# Fitting a Helical Minibinder to Ribonuclease H

A site that places tryptophan and tyrosine rings among charged side chains poses a chemical problem: a binder must cover the nonpolar surface without stranding polar groups away from water. Ribonuclease H from Cupriavidus pinatubonensis presented such a site to a 63-residue minibinder. Every structure and binding effect described here came from computation rather than measurement.

Target sequence: MQEVIIYSDGACKGNPGRGGWGAVLVAGTNEKELFGGEANTTNNRMEMTAVIEALRALKRPCTVQVYTDSQYVQKGISEWLPGWKARGWKTADKKPVKNADLWQELDTLVQPHKITWHWVRGHNGHPGNERADALANRGVASLAS

Starting binder sequence: DILEKLNLKTAEEYDLVAKILMEIYEELKRRYGENSRAAKEIKYLIDKNMDMMAAKFERTGDR

The predicted pose of the binder on its target:
């Protein structure tokens, strides 16, 4: 399998507010930068979108290392997703799971790959995640009115 | 409603409660079956505890 490293980050001016997402994909000597913006969104949705768009860019099954500082994404993948899937995307009280649209998409996109998730604490000087943060901010700026 | 009365604040508190509930659930399931009322009640609490944790992260926009 191809080895890929993904660094991802989301940003949002307000919560909800103008958001952006960024990702850096590294495969051997090749690098790819992705970013985008979304009006009227949340930080958690942008963190998820960054990972989703990075995985969507993979054209075949890969061995993937994902670096994110989103505890929401990490907890969802490692702890919450199995239960939500088993309950048909409803909470224990049978209400719709928040951000179920993105969780369902993420669940689909992770299936073909062998993924290791790395939780990066905030601004600890991880160069890849600093690049992803800059891309997310470019995404927000791309929405300039 | 016992989970609401606990008023859990941190991920560590939710994880501790989840671990305790899972241990109880596995033993009740082993003894009485997963379709027993006892096992089902604990399973509901496990699921609700997780949803409450997720809701906390959603409201704070936490990373």
């Amino acid at each position: 399998m191809q080895e890929v490293i993904i660094y991802s980050d989301g940003a949002c001016k307000g919560n909800p507010g103008r958001g952006g997402w960024g990702a850096v994909l590294v495969a051997g000597t090749n690098e790819k930068e992705l970013f985008g913006g979304e009006a009227n969104t949340t930080n958690n949705r942008m963190e998820m979108t960054a990972v989703i768009e990075a995985l969507r860019a993979l054209k075949r099954p890969c061995t993937v290392q994902v670096y994110t500082d989103s505890q929401y994404v990490q907890k969802g993948i490692s702890e919450w997703l199995p239960g939500w899937k088993a309950r048909g995307w409803k909470t224990a009280d049978k209400k719709p799971v928040k951000n179920a649209d993105l969780w369902q998409e993420l669940d689909t996109l992770v299936q073909p790959h062998k993924i290791t998730w790395h939780w990066v604490r905030g601004h600890n000087g991880h160069p890849g995640n600093e690049r992803a943060d800059a891309l997310a901010n470019r995404g927000v700026a791309s929405l300039a009115s | 409603d016992i989970l609401e009365k606990l008023n859990l604040k941190t991920a560590e508190e939710y994880d501790l409660v989840a671990k305790i509930l899972m241990e109880i659930y596995e033993e009740l399931k082993r003894r009485y079956g997963e379709n027993s009322r006892a096992a089902k009640e604990i399973k509901y609490l496990i699921d609700k505890n997780m949803d409450m944790m997720a809701a906390k992260f959603e409201r704070t926009g936490d990373r």

The binder's third helix supplied most of the starting interface. Its Met50, Met53, Ala54 and Phe57 lay over a patch formed by target Tyr72, Trp80 and Trp84, with polar residues alongside. Each candidate carried one edit and was compared with the current lead, the best design up to that point.

## The tail and the end of the third helix

The first candidate changed binder arginine 63 to histidine. This terminal arginine only grazed target Asp9, Gly10, Asn43 and Gln71. Predicted engagement of the target persisted essentially unchanged, and the starting design remained the current lead. His63 found no lasting partner, but there had probably been little to lose.

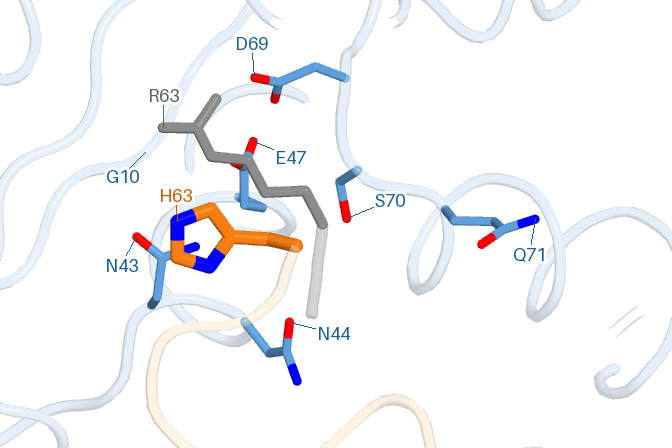
Arginine 63 to histidine, with the old side chain gray, the new one orange, and target residues including Gly10, Asn43 and Gln71 blue. Each close-up shows one of several predicted models, with close polar atoms joined by dashes; the text counts only contacts that most of the models share.

Next came binder glutamate 58 to aspartate. Glu58 hydrogen-bonded to target Tyr72 and rested against both that ring and Lys98. The edit was judged neutral for predicted binding and was not kept. Asp58 gave up Tyr72, stayed against Lys98 and hydrogen-bonded to target Asn99, suggesting that a shorter acid could serve about equally well.

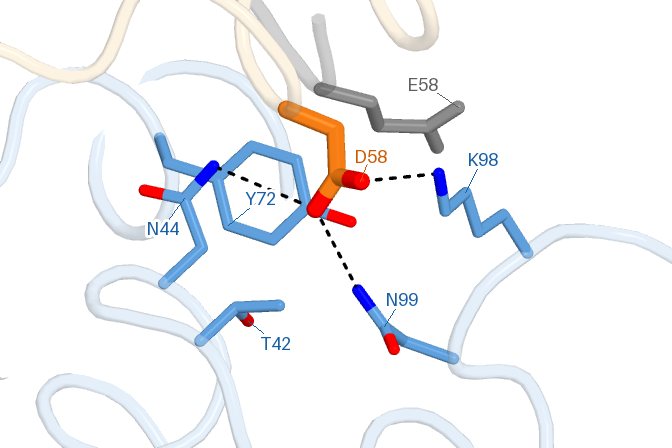
Glutamate 58 to aspartate, beside target Tyr72, Lys98 and Asn99.

The edit of binder lysine 56 to tyrosine altered a third-helix position with no persistent target contact. Predicted binding improved, and this candidate became the current lead. Tyr56 made no stable contact either, and binder Met50 lost its packing against target Trp84, so the contacts did not explain the gain.

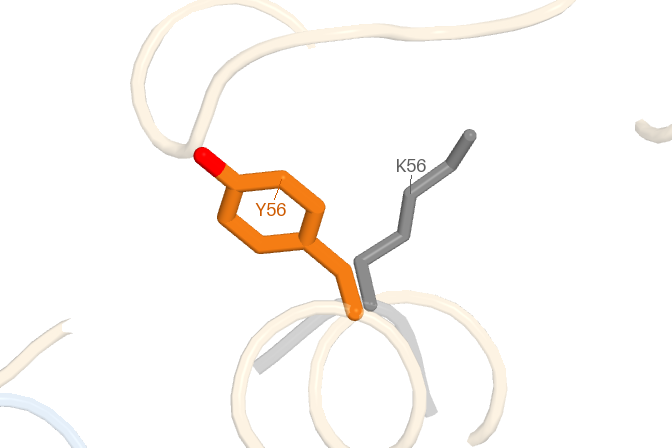
Lysine 56 to tyrosine, with no target residue near enough to be drawn.

On that background, a candidate changed binder arginine 63 to glutamine. In the current lead, Arg63 formed a salt bridge with target Glu47, a hydrogen bond to Asn43 and backbone hydrogen bonds with Gln71. With glutamine installed, the design was expected to be an equivalent binder, and arginine stayed. Gln63 held none of these partners, which implied that the tail's interactions contributed little.

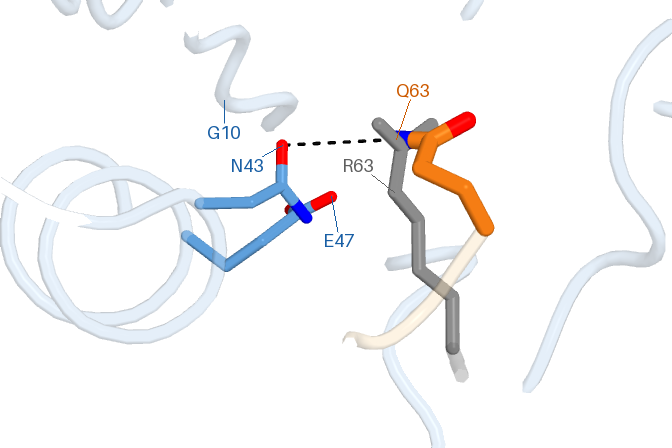
Arginine 63 to glutamine near target Gly10, Asn43 and Glu47, with the old binder laid onto the new pose.

## Acidic side chains along the third helix

Another candidate changed binder aspartate 47 to glycine. Asp47 lay against target Arg87 and formed a salt bridge with it. Here the edit lowered predicted binding and was dropped. Gly47 merely brushed target Arg87 and Ala92. Although binder Lys43 no longer sat near the like charge of Arg87, losing the salt bridge probably mattered more, and glycine may also have loosened the helix.

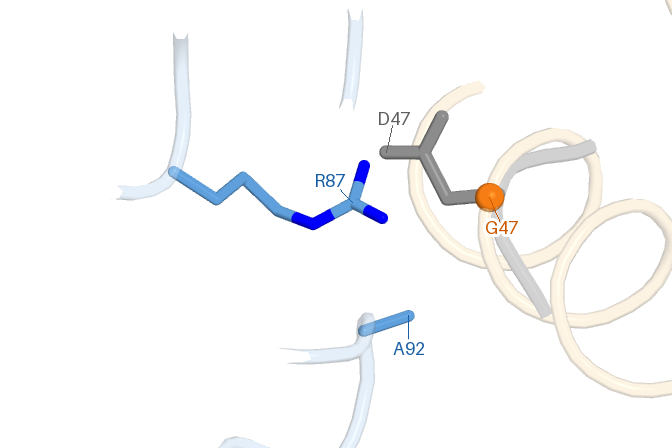
Aspartate 47 to glycine, opposite target Arg87 and Ala92.

Changing binder glutamate 58 to glutamine put an amide of similar size in place of the acid that touched target Tyr72 and Lys98. Against the target, this made for a worse predicted binder, and glutamate was retained. Gln58 kept the hydrogen bond to Tyr72 and the contact with Lys98, but no longer packed against the ring. Because aspartate had surrendered that packing without penalty, the missing negative charge was the likelier cause.

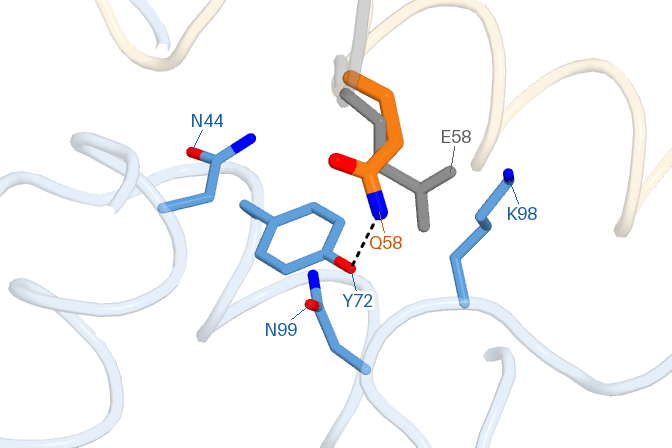
Glutamate 58 to glutamine, among target Asn44, Tyr72, Lys98 and Asn99.

The next edit was binder aspartate 51 to glutamate. Asp51 hydrogen-bonded to target Trp84 and the backbone of Ala92, formed a salt bridge with Arg87 and leaned on Thr91. Modelled engagement waned sharply, and the candidate was set aside. Glu51 retained only Thr91. Binder Ala54 also left target Trp84, while binder Glu58 gained hydrogen bonds to target Asn15 and Asn44. The charge was the same, so the extra methylene had probably pushed the carboxylate out of a closely fitted polar site and shifted the helix.

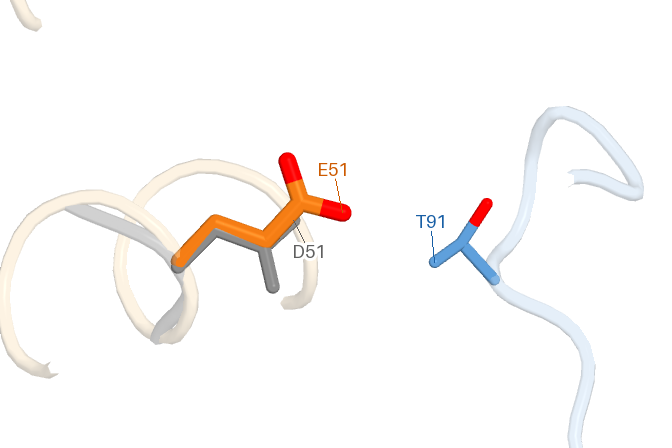
Aspartate 51 to glutamate beside target Thr91, with the old binder laid onto the new pose.

Binder aspartate 47 to tryptophan placed a large ring where the acid had paired with target Arg87. This edit was judged a loss for predicted binding and was not adopted. Trp47 spread across target Arg87, Thr91 and Ala92, and the like-charge approach of binder Lys43 disappeared, but Arg87 lost its salt bridges to both binder positions 47 and 51. Together with the glycine result, this suggested that charge pairing was worth more here than added packing.

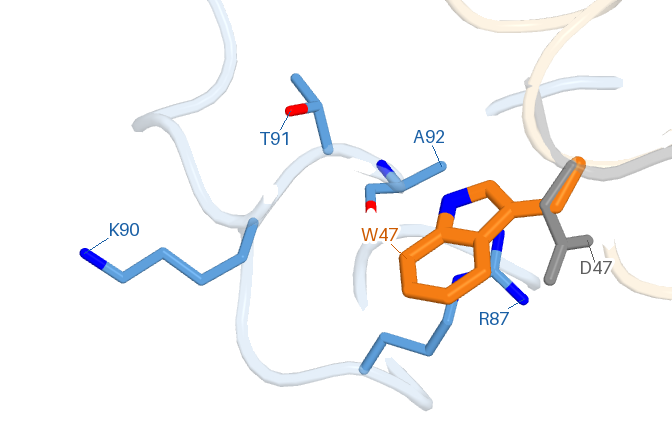
Aspartate 47 to tryptophan, near target Arg87, Lys90, Thr91 and Ala92.

## The aromatic patch

A candidate then changed binder phenylalanine 57 to tyrosine. Phe57 nestled among target Gln71, Tyr72, Lys75 and Trp80, with a backbone hydrogen bond to Asn44. Computed binding remained comparable, so the current lead stood. Tyr57 preserved all of these contacts and added a hydrogen bond to Gln71. That bond may have done little more than repay the cost of taking the hydroxyl out of water.

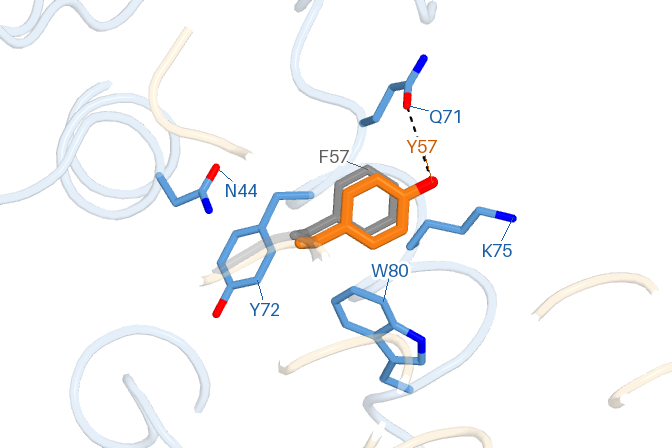
Phenylalanine 57 to tyrosine, among target Gln71, Tyr72, Lys75 and Trp80.

Binder phenylalanine 57 to serine put a small polar group into the same cluster of target side chains. With serine installed, the design was predicted to be an inferior binder and was discarded. Ser57 still touched target Tyr72 and added a hydrogen bond to Asn44, but lost Gln71, Lys75 and Trp80. Binder Glu58 exchanged target Tyr72 for hydrogen bonds to Asn15, Thr42 and Asn44. The new polar contacts apparently could not replace the ring's coverage.

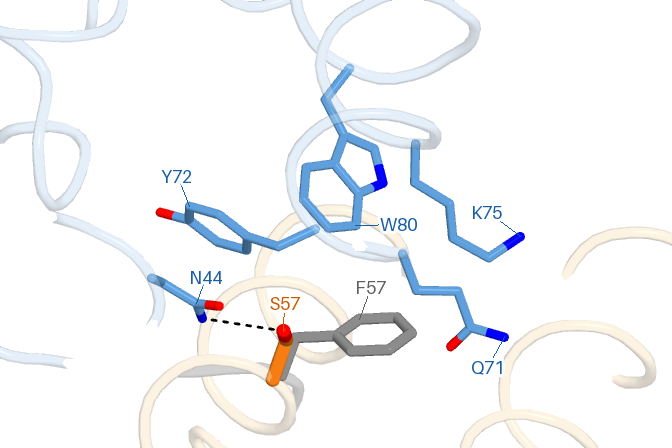
Phenylalanine 57 to serine, with target Asn44, Tyr72 and Trp80 nearby.

The following edit, binder glutamate 58 to tyrosine, replaced the acid that bonded to target Tyr72 and lay along Lys98. It lowered computed binding and was not carried forward. Tyr58 rested on target Lys98 and Asn99 without engaging Tyr72. As with glutamine, a neutral side chain seemed a poor substitute for an acid beside the lysine.

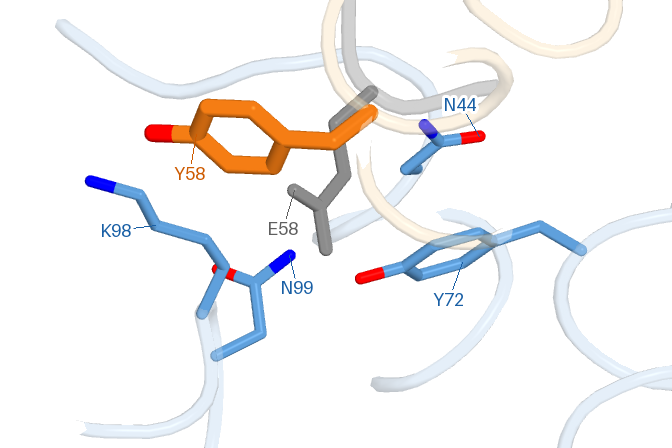
Glutamate 58 to tyrosine, near target Tyr72, Lys98 and Asn99.

Binder methionine 50 to phenylalanine altered a residue whose packing partner in the current lead was target Trp80. Against the target, this made for a better predicted binder, and the candidate, carrying both Phe50 and Tyr56, became the current lead. Phe50 kept Trp80 and also reached target Glu79. A broad, rigid ring probably covered this surface more fully than the flexible methionine, with less freedom to lose on binding.

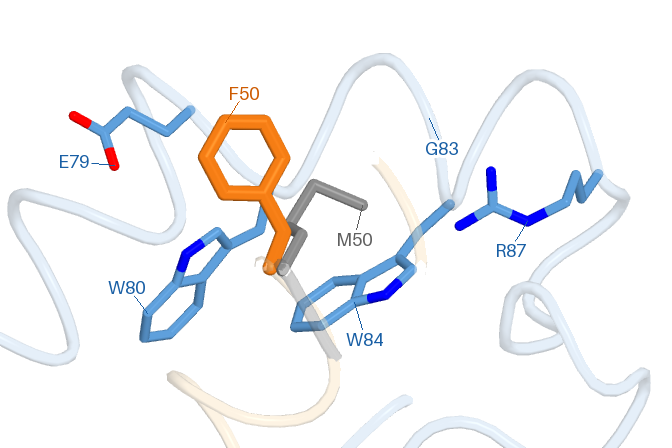
Methionine 50 to phenylalanine, beside target Glu79, Trp80 and Trp84.

One helical turn along, a candidate changed binder alanine 54 to methionine. The alanine's methyl group sat against target Trp80 and Trp84. Predicted engagement fell steeply, and alanine stayed. The variant could not be placed reliably on the target, so its contacts were unknown. Most plausibly, the long side chain had no room where the helix passed close to the tryptophans.

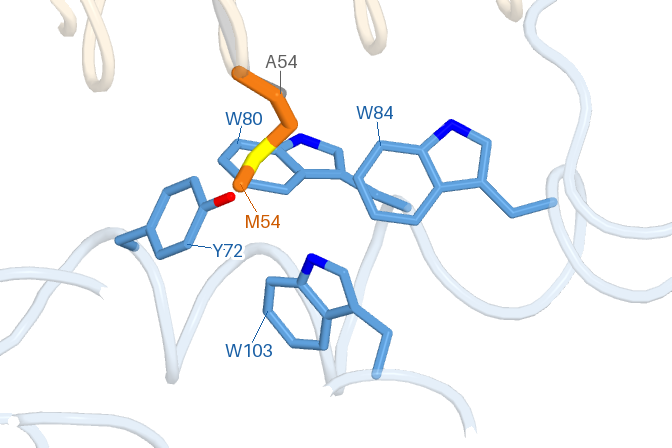
Alanine 54 to methionine, laid onto the earlier design's pose among target Tyr72, Trp80, Trp84 and Trp103.

## Around target Tyr72 and Lys98

Binder glutamate 58 to lysine reversed the charge of the residue touching target Tyr72 and Lys98. This counted as a heavy loss for predicted binding, and the current lead was unchanged. No dependable bound arrangement emerged. Repulsion from target Lys98 was a reasonable inference, since neutral replacements had cost less.

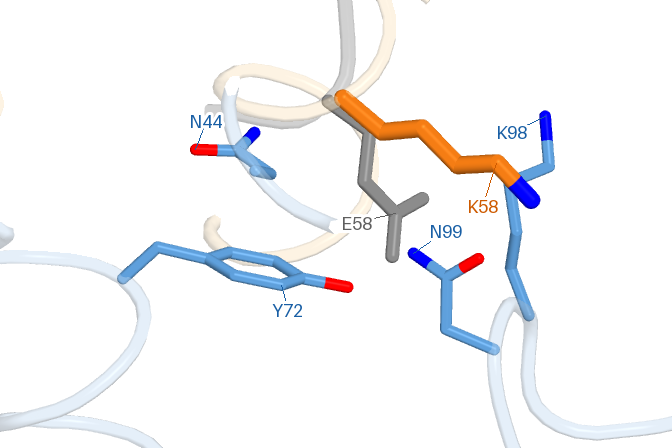
Glutamate 58 to lysine, laid onto the earlier design's pose near target Tyr72 and Lys98.

Next, binder phenylalanine 57 to valine put a compact nonpolar group where the ring had met target Gln71, Tyr72, Lys75 and Trp80. Modelled binding deteriorated, and the edit was dropped. Val57 retained Gln71, Tyr72 and Trp80 but lost Lys75 and the backbone hydrogen bond to target Asn44. Binder Glu58 gained contacts with Asn44 and a salt bridge to target Lys98, without making up the difference. Position 57 appeared to need an aromatic ring's reach as well as nonpolar character.

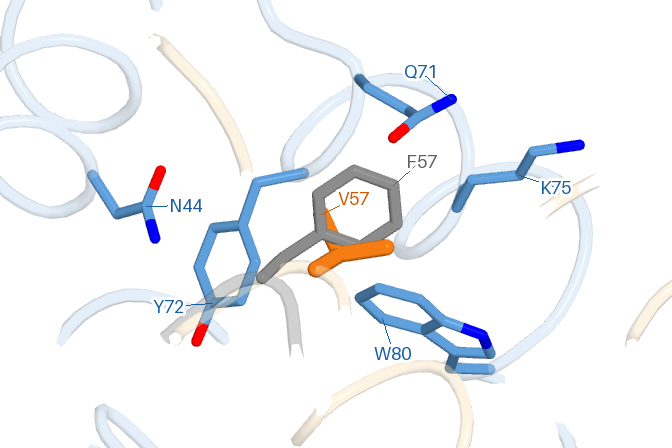
Phenylalanine 57 to valine, among target Gln71, Tyr72, Lys75 and Trp80.

Binder glutamate 58 to arginine introduced a long, basic side chain in place of the acid lying against target Tyr72 and Lys98. With arginine installed, the design was expected to be a far inferior binder and was rejected. Its placement was too uncertain to assign contacts. The parallel with lysine pointed again to positive charge, perhaps aggravated by bulk.

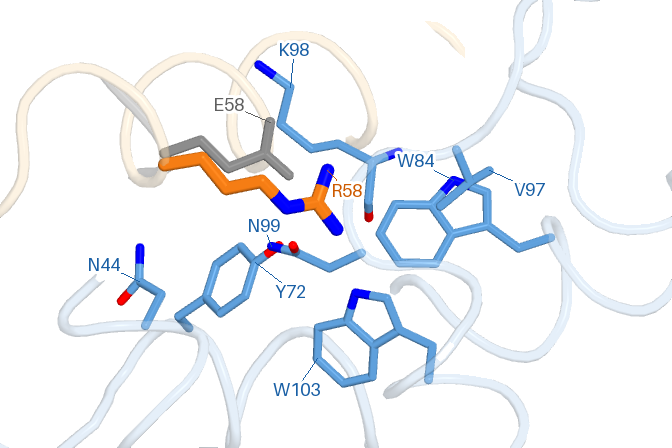
Glutamate 58 to arginine, laid onto the earlier design's pose near target Tyr72, Trp84, Lys98 and Trp103.

Binder glutamate 58 to threonine offered the same target partners, Tyr72 and Lys98, a short side chain bearing a hydroxyl. Here the edit reduced predicted binding, and glutamate remained. Thr58 touched only Lys98. Aspartate had also been short and had also left Tyr72, so threonine's lack of charge was again the more likely explanation.

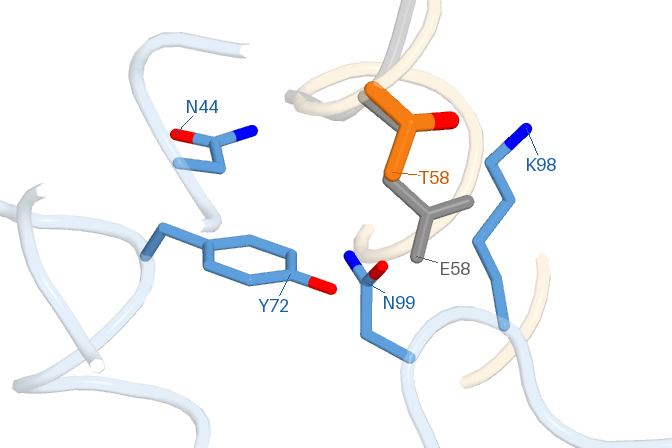
Glutamate 58 to threonine, beside target Asn44, Tyr72, Lys98 and Asn99.

## The tail and the edge of target Trp80

The edit of binder arginine 63 to glutamine recurred, now with Phe50 present. In this current lead, Arg63 formed salt bridges with target Asp9, Glu47 and Asp69, lay against Asp69 and made a backbone hydrogen bond to Gln71. The edit made for an essentially unchanged binder in the prediction and was not kept. Gln63 only skimmed Gln71. The salt bridges were apparently dispensable, perhaps because ordering and dehydrating a mobile tail offset their benefit.

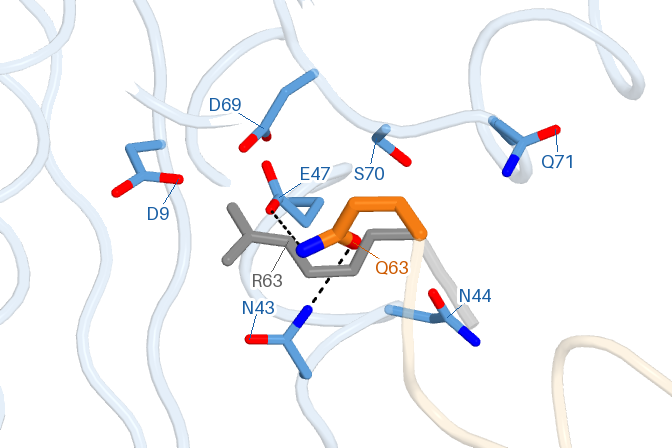
Arginine 63 to glutamine, near target Asp9, Glu47, Asp69 and Gln71.

Binder methionine 53 to glutamine changed a side chain that lay across target Lys75 and Trp80. Computed engagement held about level, and the current lead stayed in place. Gln53 kept both partners and added a hydrogen bond to Trp80, suggesting that a polar side chain of similar length could fill the same space.

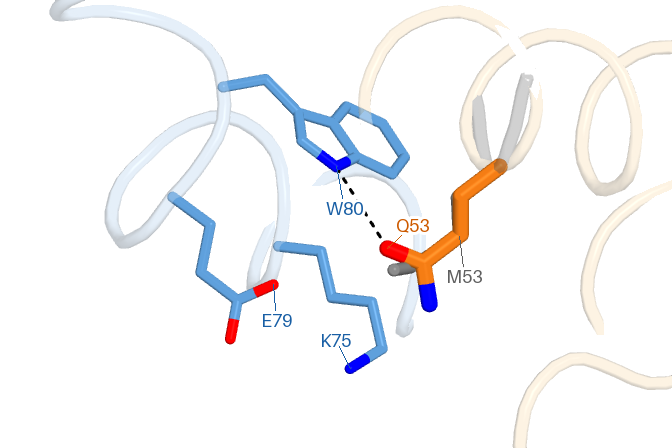
Methionine 53 to glutamine, beside target Lys75, Glu79 and Trp80.

## The interface as a whole

The best design overall combined lysine 56 to tyrosine with methionine 50 to phenylalanine. It was predicted to bind far better than the starting design, and its interface was modelled with confidence.

Final binder sequence: DILEKLNLKTAEEYDLVAKILMEIYEELKRRYGENSRAAKEIKYLIDKNFDMMAAYFERTGDR

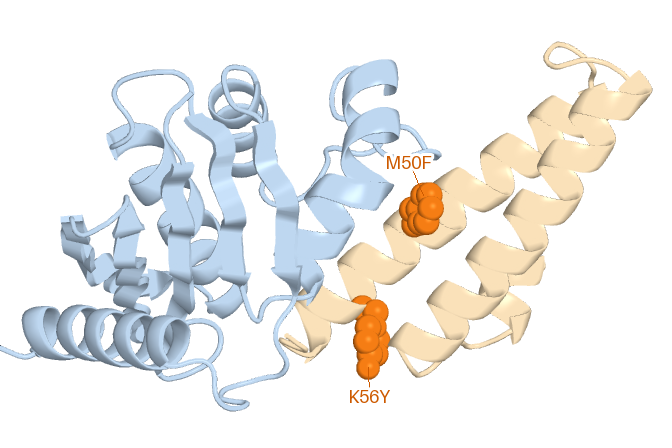
The final complex, with the target pale blue, the binder pale orange and the side chains that differ from the start as orange spheres.

The predictions favored a helix whose nonpolar face matched the target's aromatic patch. Binder position 57 did best with an aromatic ring, either phenylalanine or tyrosine, and position 50 did better with phenylalanine than with methionine. Between them, position 54 favored a small alanine against target Trp80 and Trp84. Binder position 53 accepted methionine or glutamine, the tail at 63 mattered little, and tyrosine was preferred to lysine at 56 for no evident reason at the interface.

Around that core, the predictions favored acids on the binder: aspartate at 47 to pair with target Arg87, aspartate at 51 to fit among target Trp84, Arg87 and the Ala92 backbone, and either glutamate or aspartate at 58 beside target Lys98. They argued against removing the acid at binder position 47, lengthening it at 51, adding bulk at 54 or shrinking the ring at 57, and against a neutral or, especially, a positive side chain at 58.